The starting design was an antibody Fv modelled against YoeB, a putative mRNA interferase from an Acidobacteriota bacterium.

Target: MSHKNTLSFNHNTQKDPVFQPEFKDDLKYWVKTDRKTAVRVFRLIESVMRDPYQGMGKPVILKSLGSAILSRRITQEHRLVYVVVNDQIVFAQARYLY

Starting design: VH: QVQLQQSAAELARPGASVKMSCKASGYTYFLNFMHWVKQRPGQGLEWIGYISLDLGTTEYNQNFKDKTTLTADKSSSTAYMQLNSLTSEDSAVYYCARSPLLRPMDYWGQGTLVTVSA VL: DIVLTQSPASLAVSLGQRATISCRASESVILVEKDWLNWFQQTPGQPPKLLIYGASKLRSGVPARFSGSGSGTDFSLNIHPMEEDDTAMYFCQQNNKNPWTFGGGTKLEIK

This is the structural model for those sequences.
Amino acid sequence: MSHKNTLSFNHNTQKDPVFQPEFKDDLKYWVKTDRKTAVRVFRLIESVMRDPYQGMGKPVILKSLGSAILSRRITQEHRLVYVVVNDQIVFAQARYLY
Amino acid sequence: QVQLQQSAAELARPGASVKMSCKASGYTYFLNFMHWVKQRPGQGLEWIGYISLDLGTTEYNQNFKDKTTLTADKSSSTAYMQLNSLTSEDSAVYYCARSPLLRPMDYWGQGTLVTVSA
Amino acid sequence: DIVLTQSPASLAVSLGQRATISCRASESVILVEKDWLNWFQQTPGQPPKLLIYGASKLRSGVPARFSGSGSGTDFSLNIHPMEEDDTAMYFCQQNNKNPWTFGGGTKLEIK
């Protein structure tokens, strides 16, 4: 149990994960080529769903693209990129940064 | 292939408003941002802001926040920019440009010339 | 705002020679260990065309005679060998911080 942030806690708010086609392709790539990295990506997804702004993988807001787009480190080369919008967390990619 | 078609040149008087369009085709990614960039004759480029067609979210250059309004129609894949309270300093070519998530503006429209004269 | 200062403002280069354009940022354009600095070419009457992104990554379809280098605050665009079609304005641009900004431009022409 890790309810550390009491200032913005909202029991009535849920966010649904949405996985974009490119993200699904990136997951398939990791499952085929590097299972340890695939497992890490799943753990990062779980961390994002618990708290999109804190947790595993050194979350960073990509401020040049607005305040709703974040990254988590998979490896030095690769990032998990996702968007927090309304009642959804949209997972956009899990390979490269750009 | 992404293609951006902008609306025709505008001639307007000071104090008026104009609304221009940028129709996109070939969008294949969820998070594509339509940017707007101003270029006065013989001068450099100024970034105005962007809108996401899918999310409707916007970001503005603070210098343009009161001058411009960015909107979009997702069903027609068209972004719009309205310029308000026109002055001669608004006379410029206005480009729309697409950026996919994490990439810079990689496809540009042909530009819309706005001329403000009394 | 991140101010991008290009030098020189104007440059004439003989065919086949090397053109070098500099861009200096008023603050670092590094985010998540990447440089968010891009280069555009613009010929008269045309929209800008992306050449280089991420300081040094060549956009697909751009000739290998274009290259970018630098990190943090100091960047260069190199063109070698210079060809007639390379006569244009060149702009650096940062997408690290809102507002996105452009350098003032460098006019490149054949000597």

All structures and outcomes here are computational predictions, and none comes from an assay. Binder residues carry H: or L: for the heavy or light chain, target residues have no prefix, and numbering is sequential along each chain.

The heavy chain laid greasy side chains across the target's strands, covering Ile69, Val81, Val83, Val85 and Val90, while H:Tyr29 rested on Glu22 in a helix. H:Tyr50, L:Asn95 and L:Trp100 hydrogen-bonded to the Ser64–Gly66 loop, and L:Glu33 formed salt bridges with Arg73 and Arg79. Several side chains from both chains gathered around Tyr98, the target's last residue.

## Mutant 1: H:E59D and L:W36Y

This pair was flagged for a large predicted loss of affinity. H:Glu59 had rested on Gly66, and L:Trp36 on Leu97 and Tyr98. Both replacements were smaller and may have fallen short, but the mutant had no reliable pose to show what happened.

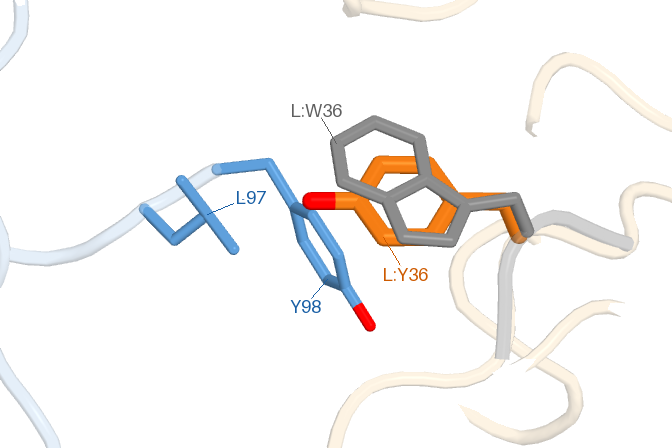
L:W36Y is overlaid on the earlier pose near Leu97 and Tyr98, with the old side chain gray, the new one orange and target residues blue. Throughout, dashed lines are the polar contacts of just the one model drawn; a bond that most other predictions lack is treated as absent in the text.

## Mutant 2: H:R103D

Predicted engagement of the target waned with H:R103D. In CDR-H3, arginine had lain against Tyr98, whereas aspartate only grazed it. A short acid probably makes a poor partner for an aromatic residue that also carries the chain's terminal carboxylate.

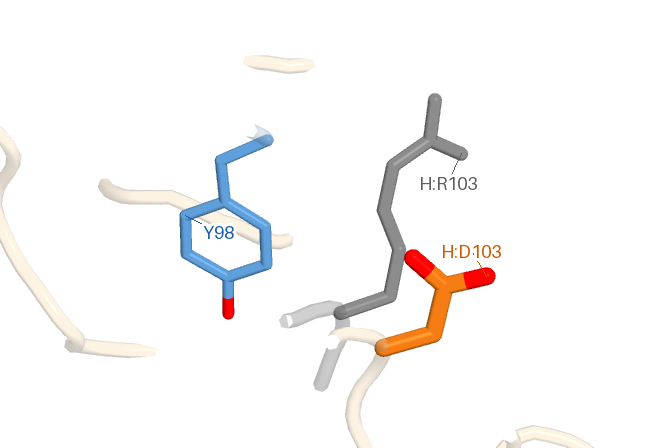
H:R103D is shown beside Tyr98.

## Mutant 3: H:L31R

H:L31R had no real effect on predicted binding. This CDR-H1 position traded contact with Val83 for a salt bridge to Glu22 and a hydrogen bond to the Ala92 backbone. Meanwhile H:Tyr29, H:Phe33 and H:Leu101 each lost a contact, so gains and losses may have cancelled.

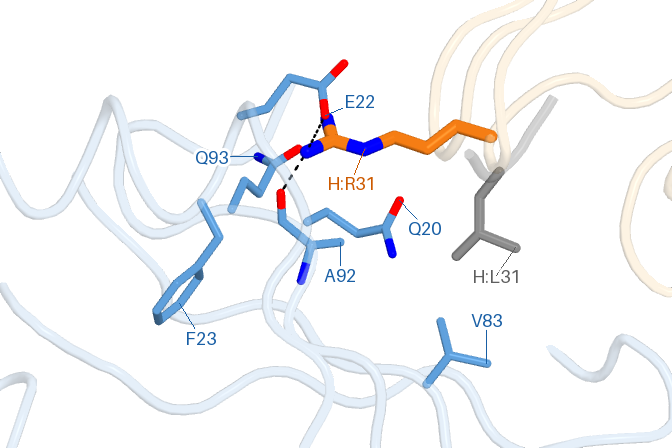
H:L31R is shown among Gln20, Glu22, Val83 and Ala92.

## Mutant 4: H:L31H and L:E33I

If tested, this mutant would be expected to finish far behind the working design. No dependable pose emerged. H:Leu31 had touched Val83, and L:Glu33 in CDR-L1 had paired with Arg73 and Arg79. Isoleucine cannot form those salt bridges, a plausible cause, although the histidine may also have contributed.

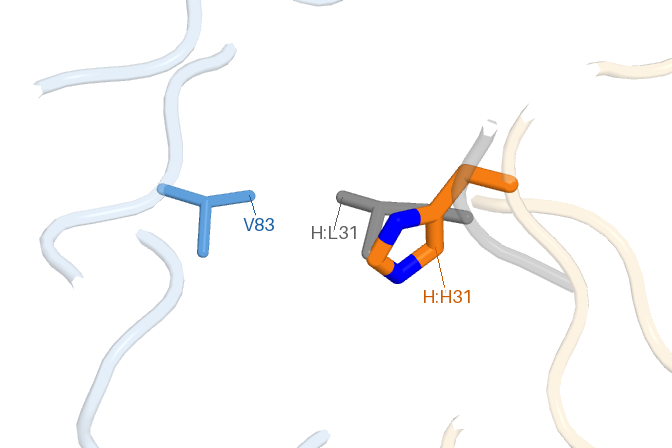
H:L31H is overlaid on the earlier pose beside Val83.

## Mutant 5: H:F30K

H:F30K was flagged for a predicted affinity gain. Phenylalanine in CDR-H1 had covered Gln20 and Val90, while lysine lay along Glu22 and formed a salt bridge with it. H:Tyr29 picked up Pro21, and H:Leu31 moved from Val83 to Gln20. Although contacts with Ile69 and Val81 also dropped away, a positive charge seemed to suit this spot beside the acidic helix. This became the working design.

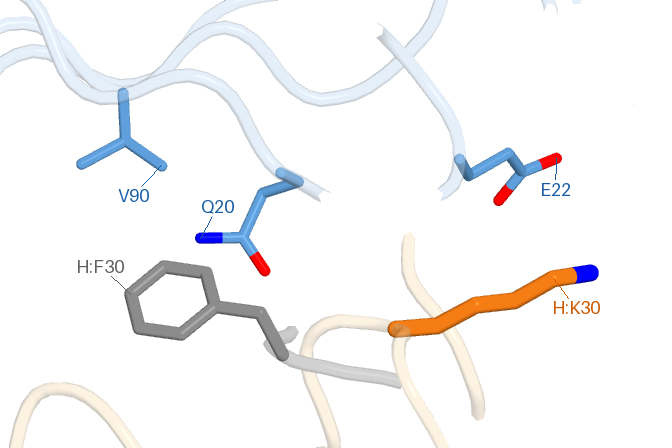
H:F30K is shown with Gln20, Glu22 and Val90.

## Mutant 6: L:Y53H and L:G54F

Modelled engagement persisted essentially unchanged with this pair. The framework residue L:Tyr53 had touched Tyr98, and histidine made no lasting contact. Next door in CDR-L2, phenylalanine reached the ring that glycine had only brushed, so one aromatic contact may have replaced another. The edits were not kept.

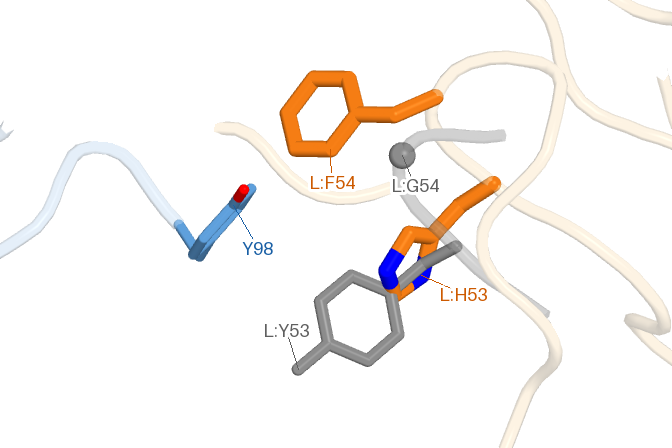
L:Y53H and L:G54F are shown beside Tyr98.

## Mutant 7: H:R103H

H:R103H was neutral for predicted binding. Histidine sat against Tyr98 as arginine had, and H:Leu55 gained Val83. Since histidine is mostly uncharged, keeping contact with the ring appeared to matter more than a full positive charge. The working design retained arginine.

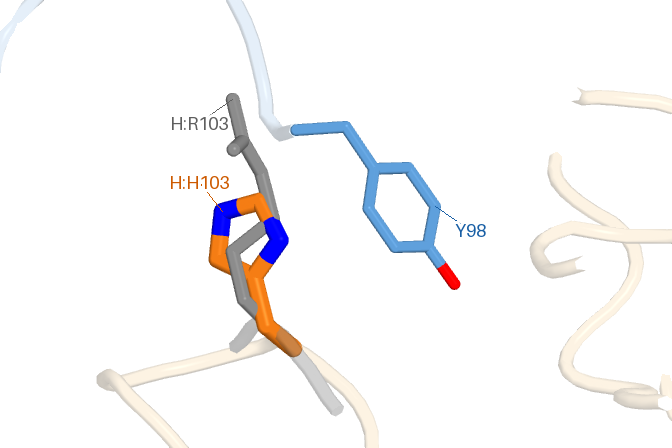
H:R103H is shown next to Tyr98.

## Mutant 8: L:G54Y and L:N96P

In a test, this pair would be expected to trail the working design badly. Unlike glycine, L:Tyr54 pressed against Tyr98 and hydrogen-bonded to its backbone, while proline gave up L:Asn96's faint contact with Ser64. H:Lys30 lost its salt bridge, and H:Tyr50 switched from Leu65 to Lys63. Proline may have distorted CDR-L3, but neither edit was tried alone.

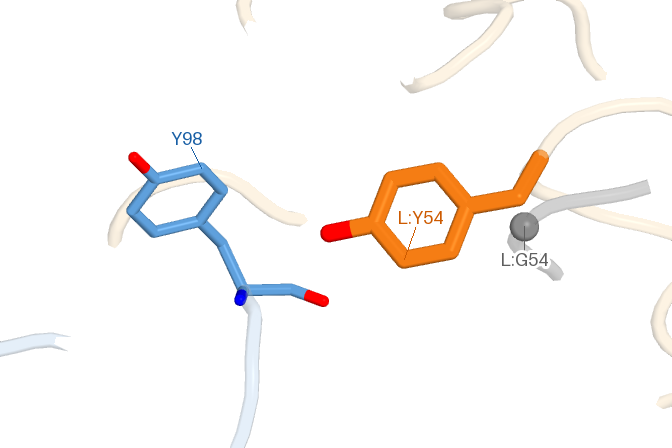
L:G54Y is shown with Tyr98.

## Mutant 9: H:R103D

H:R103D, now alongside H:Lys30, was flagged for a predicted affinity loss. Aspartate again hardly reached Tyr98. The neighboring CDR-H3 leucines gained contacts, but H:Tyr50 and H:Glu59 let go of Leu65 and Gly66. The same result in two backgrounds strengthened the case against a short acid here.

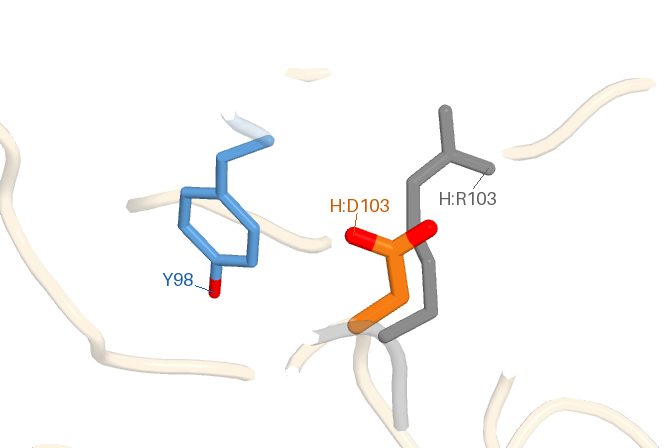
H:R103D is shown near Tyr98.

## Mutant 10: H:L101I and H:L102R

Predicted engagement fell sharply with these CDR-H3 edits. H:Ile101 kept Ile69 and added Val81. H:Leu102 had nestled among Leu62, Val81 and Leu97, but arginine held only Leu62 of these and reached to Tyr98. H:Lys30's salt bridge also disappeared. A charge in this greasy patch was the likelier culprit, though the edits were not separated.

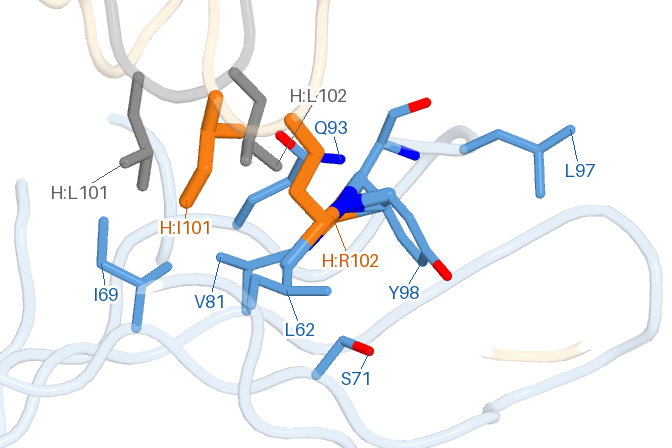
H:L101I and H:L102R are shown with Leu62, Ile69, Val81, Leu97 and Tyr98.

## Mutant 11: H:T57I and H:R103K

This pair was favorable for predicted binding. In CDR-H2, threonine had only skimmed Val85, whereas isoleucine settled against it, and H:Lys103 maintained arginine's contact with Tyr98. H:Phe33, H:Leu55 and H:Leu101 gained contacts with Ile69, Val83 and Val81, respectively. Better coverage of the hydrophobic strands could explain the gain, but the credit belonged to the pair. Both edits joined H:F30K in the working design.

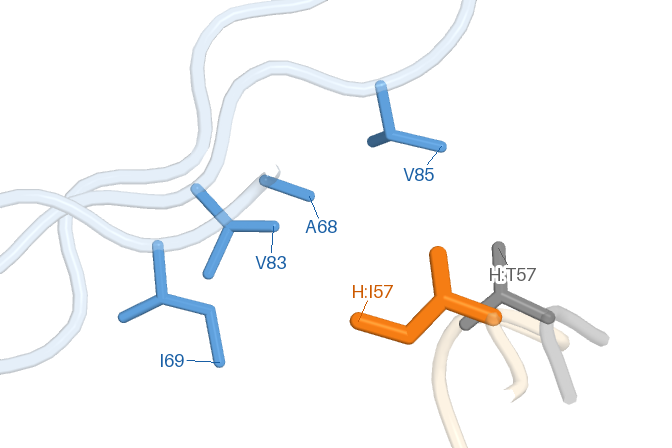
H:T57I is shown with Ile69, Val83 and Val85.

## Mutant 12: H:L55M and L:K34I

If assayed, this mutant would be expected to fall behind the working design. H:Met55 added Val85 to leucine's contact with Val83, and L:Ile34 added Leu97 to lysine's contact with Tyr98. Elsewhere, L:Leu31 left Lys63 for Val60, and L:Trp36 lost Ser64. The edited residues touched more of the target, so their contacts did not explain the decline.

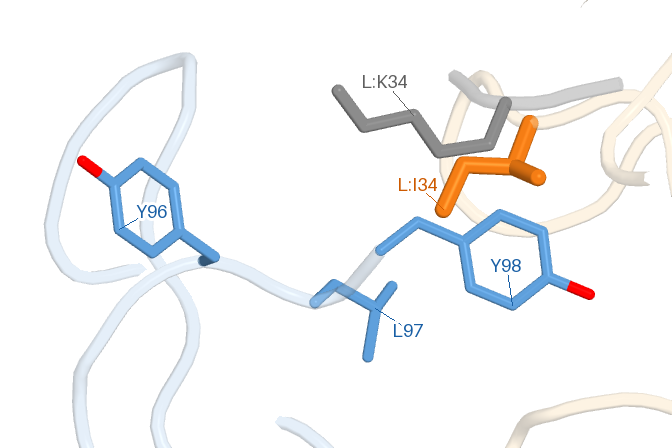
L:K34I is shown with Tyr96, Leu97 and Tyr98.

## Mutant 13: H:Y29R

H:Y29R was flagged as making little difference to predicted affinity. Tyrosine had covered Pro21 and Glu22 and hydrogen-bonded to Asp25, while arginine scarcely met Glu22. The contacts left it unclear why that loss cost so little, though general attraction to the acidic helix may have compensated. Tyrosine stayed.

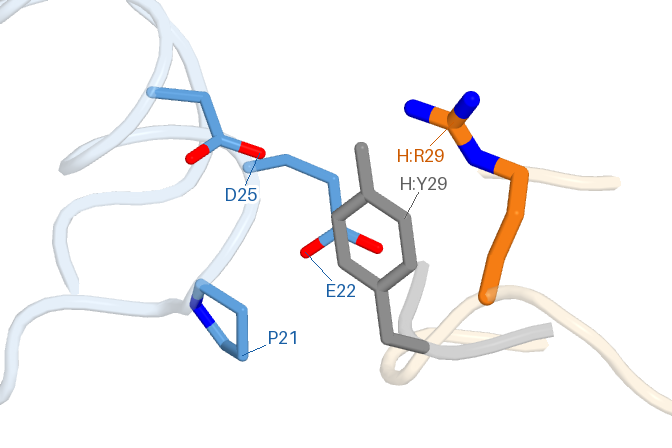
H:Y29R is shown with Pro21, Glu22 and Asp25.

## Mutant 14: H:L55M

Computed engagement weakened with H:L55M alone. The CDR-H2 side chain moved from Val83 to Val90, while H:Lys30 lost its packing on Glu22 and L:Trp36 again left Ser64. Methionine had now sat differently in two mutants and fared worse in both, suggesting that compact, branched leucine fitted these valines better.

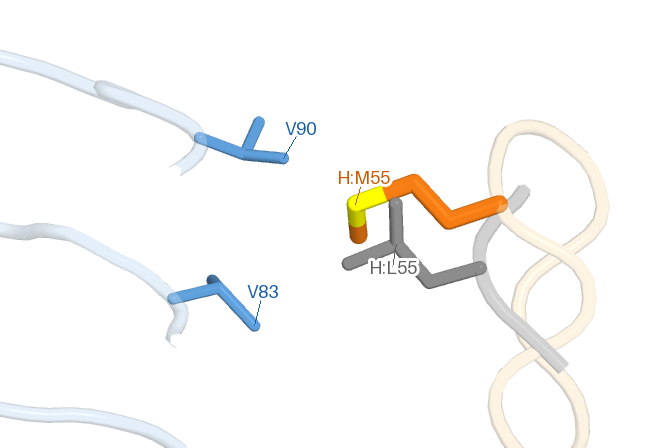
H:L55M is shown with Val83 and Val90.

## Mutant 15: H:L31I and H:L102G

This pair was unfavorable for predicted binding. H:Ile31 kept Gln20 and added Ala92, but H:Gly102 had no side chain to replace leucine's contacts with Leu62 and Val81. H:Ile57 also left Val85, and L:Lys34 came close to the like-charged Arg79. Emptying the hydrophobic patch was a plausible cause, though glycine was never tried alone.

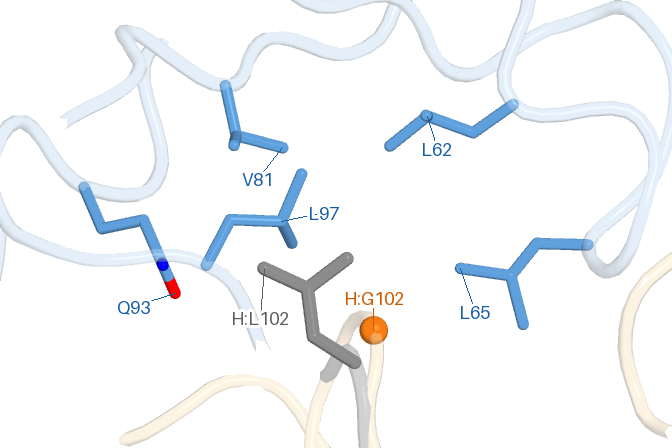
H:L102G is shown with Leu62, Leu65, Val81 and Leu97.

## Mutant 16: H:F33P and L:N95M

Put to a test, this pair would be expected to rank below the working design. In CDR-H1, proline lost phenylalanine's hold on Ile69. In CDR-L3, methionine preserved asparagine's backbone hydrogen bond to Ser64 and added Tyr98. However, L:Trp36 and L:Asn96 both released Ser64, and H:Leu101 left Val81. Either edit could have loosened the fit.

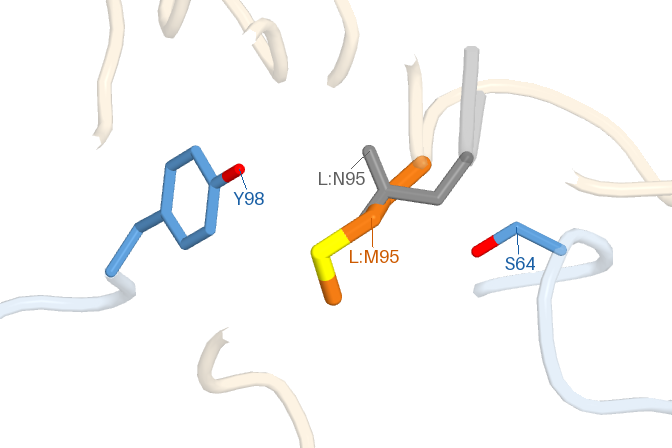
L:N95M is shown with Ser64 and Tyr98.

## What the target wants

The best design was mutant 11, carrying H:F30K, H:T57I and H:R103K. Its predicted binding was far better than the starting design's, with moderate confidence in the modelled interface.

Final design: VH: QVQLQQSAAELARPGASVKMSCKASGYTYKLNFMHWVKQRPGQGLEWIGYISLDLGITEYNQNFKDKTTLTADKSSSTAYMQLNSLTSEDSAVYYCARSPLLKPMDYWGQGTLVTVSA VL: DIVLTQSPASLAVSLGQRATISCRASESVILVEKDWLNWFQQTPGQPPKLLIYGASKLRSGVPARFSGSGSGTDFSLNIHPMEEDDTAMYFCQQNNKNPWTFGGGTKLEIK

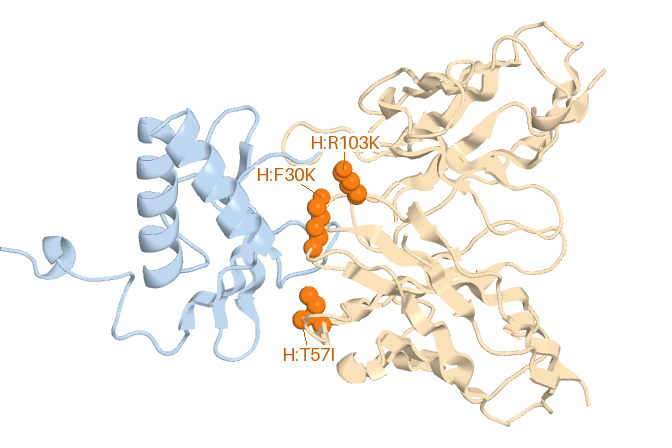
The whole final complex shows the target in pale blue, the binder in pale orange and the changed side chains as orange spheres.

The predictions favored hydrophobic coverage of the strands: H:Phe33 and H:Leu101 on Ile69, H:Leu102 on Leu62 and Val81, H:Leu55 on Val83 and H:Ile57 on Val85. Beside Glu22 they favored lysine at H:30, although the final model showed packing there without the salt bridge. Tyr98 suited a side chain able to lie against its ring, such as arginine, histidine or lysine at H:103. The best design also kept L:Glu33 paired with Arg73 and Arg79, and held the Ser64–Leu65 loop through hydrogen bonds from H:Tyr50, L:Asn95, L:Asn96 and L:Trp100.

The clearest things to avoid were aspartate at H:103 and methionine at H:55. Evidence from paired edits also argued, less firmly, against arginine or glycine at H:102, proline at H:33 or L:96, removing the acid at L:33, and shrinking H:Glu59 and L:Trp36 together. Extra contacts at an edited position often failed to improve the prediction, so each edit was best judged by its effect on the whole interface.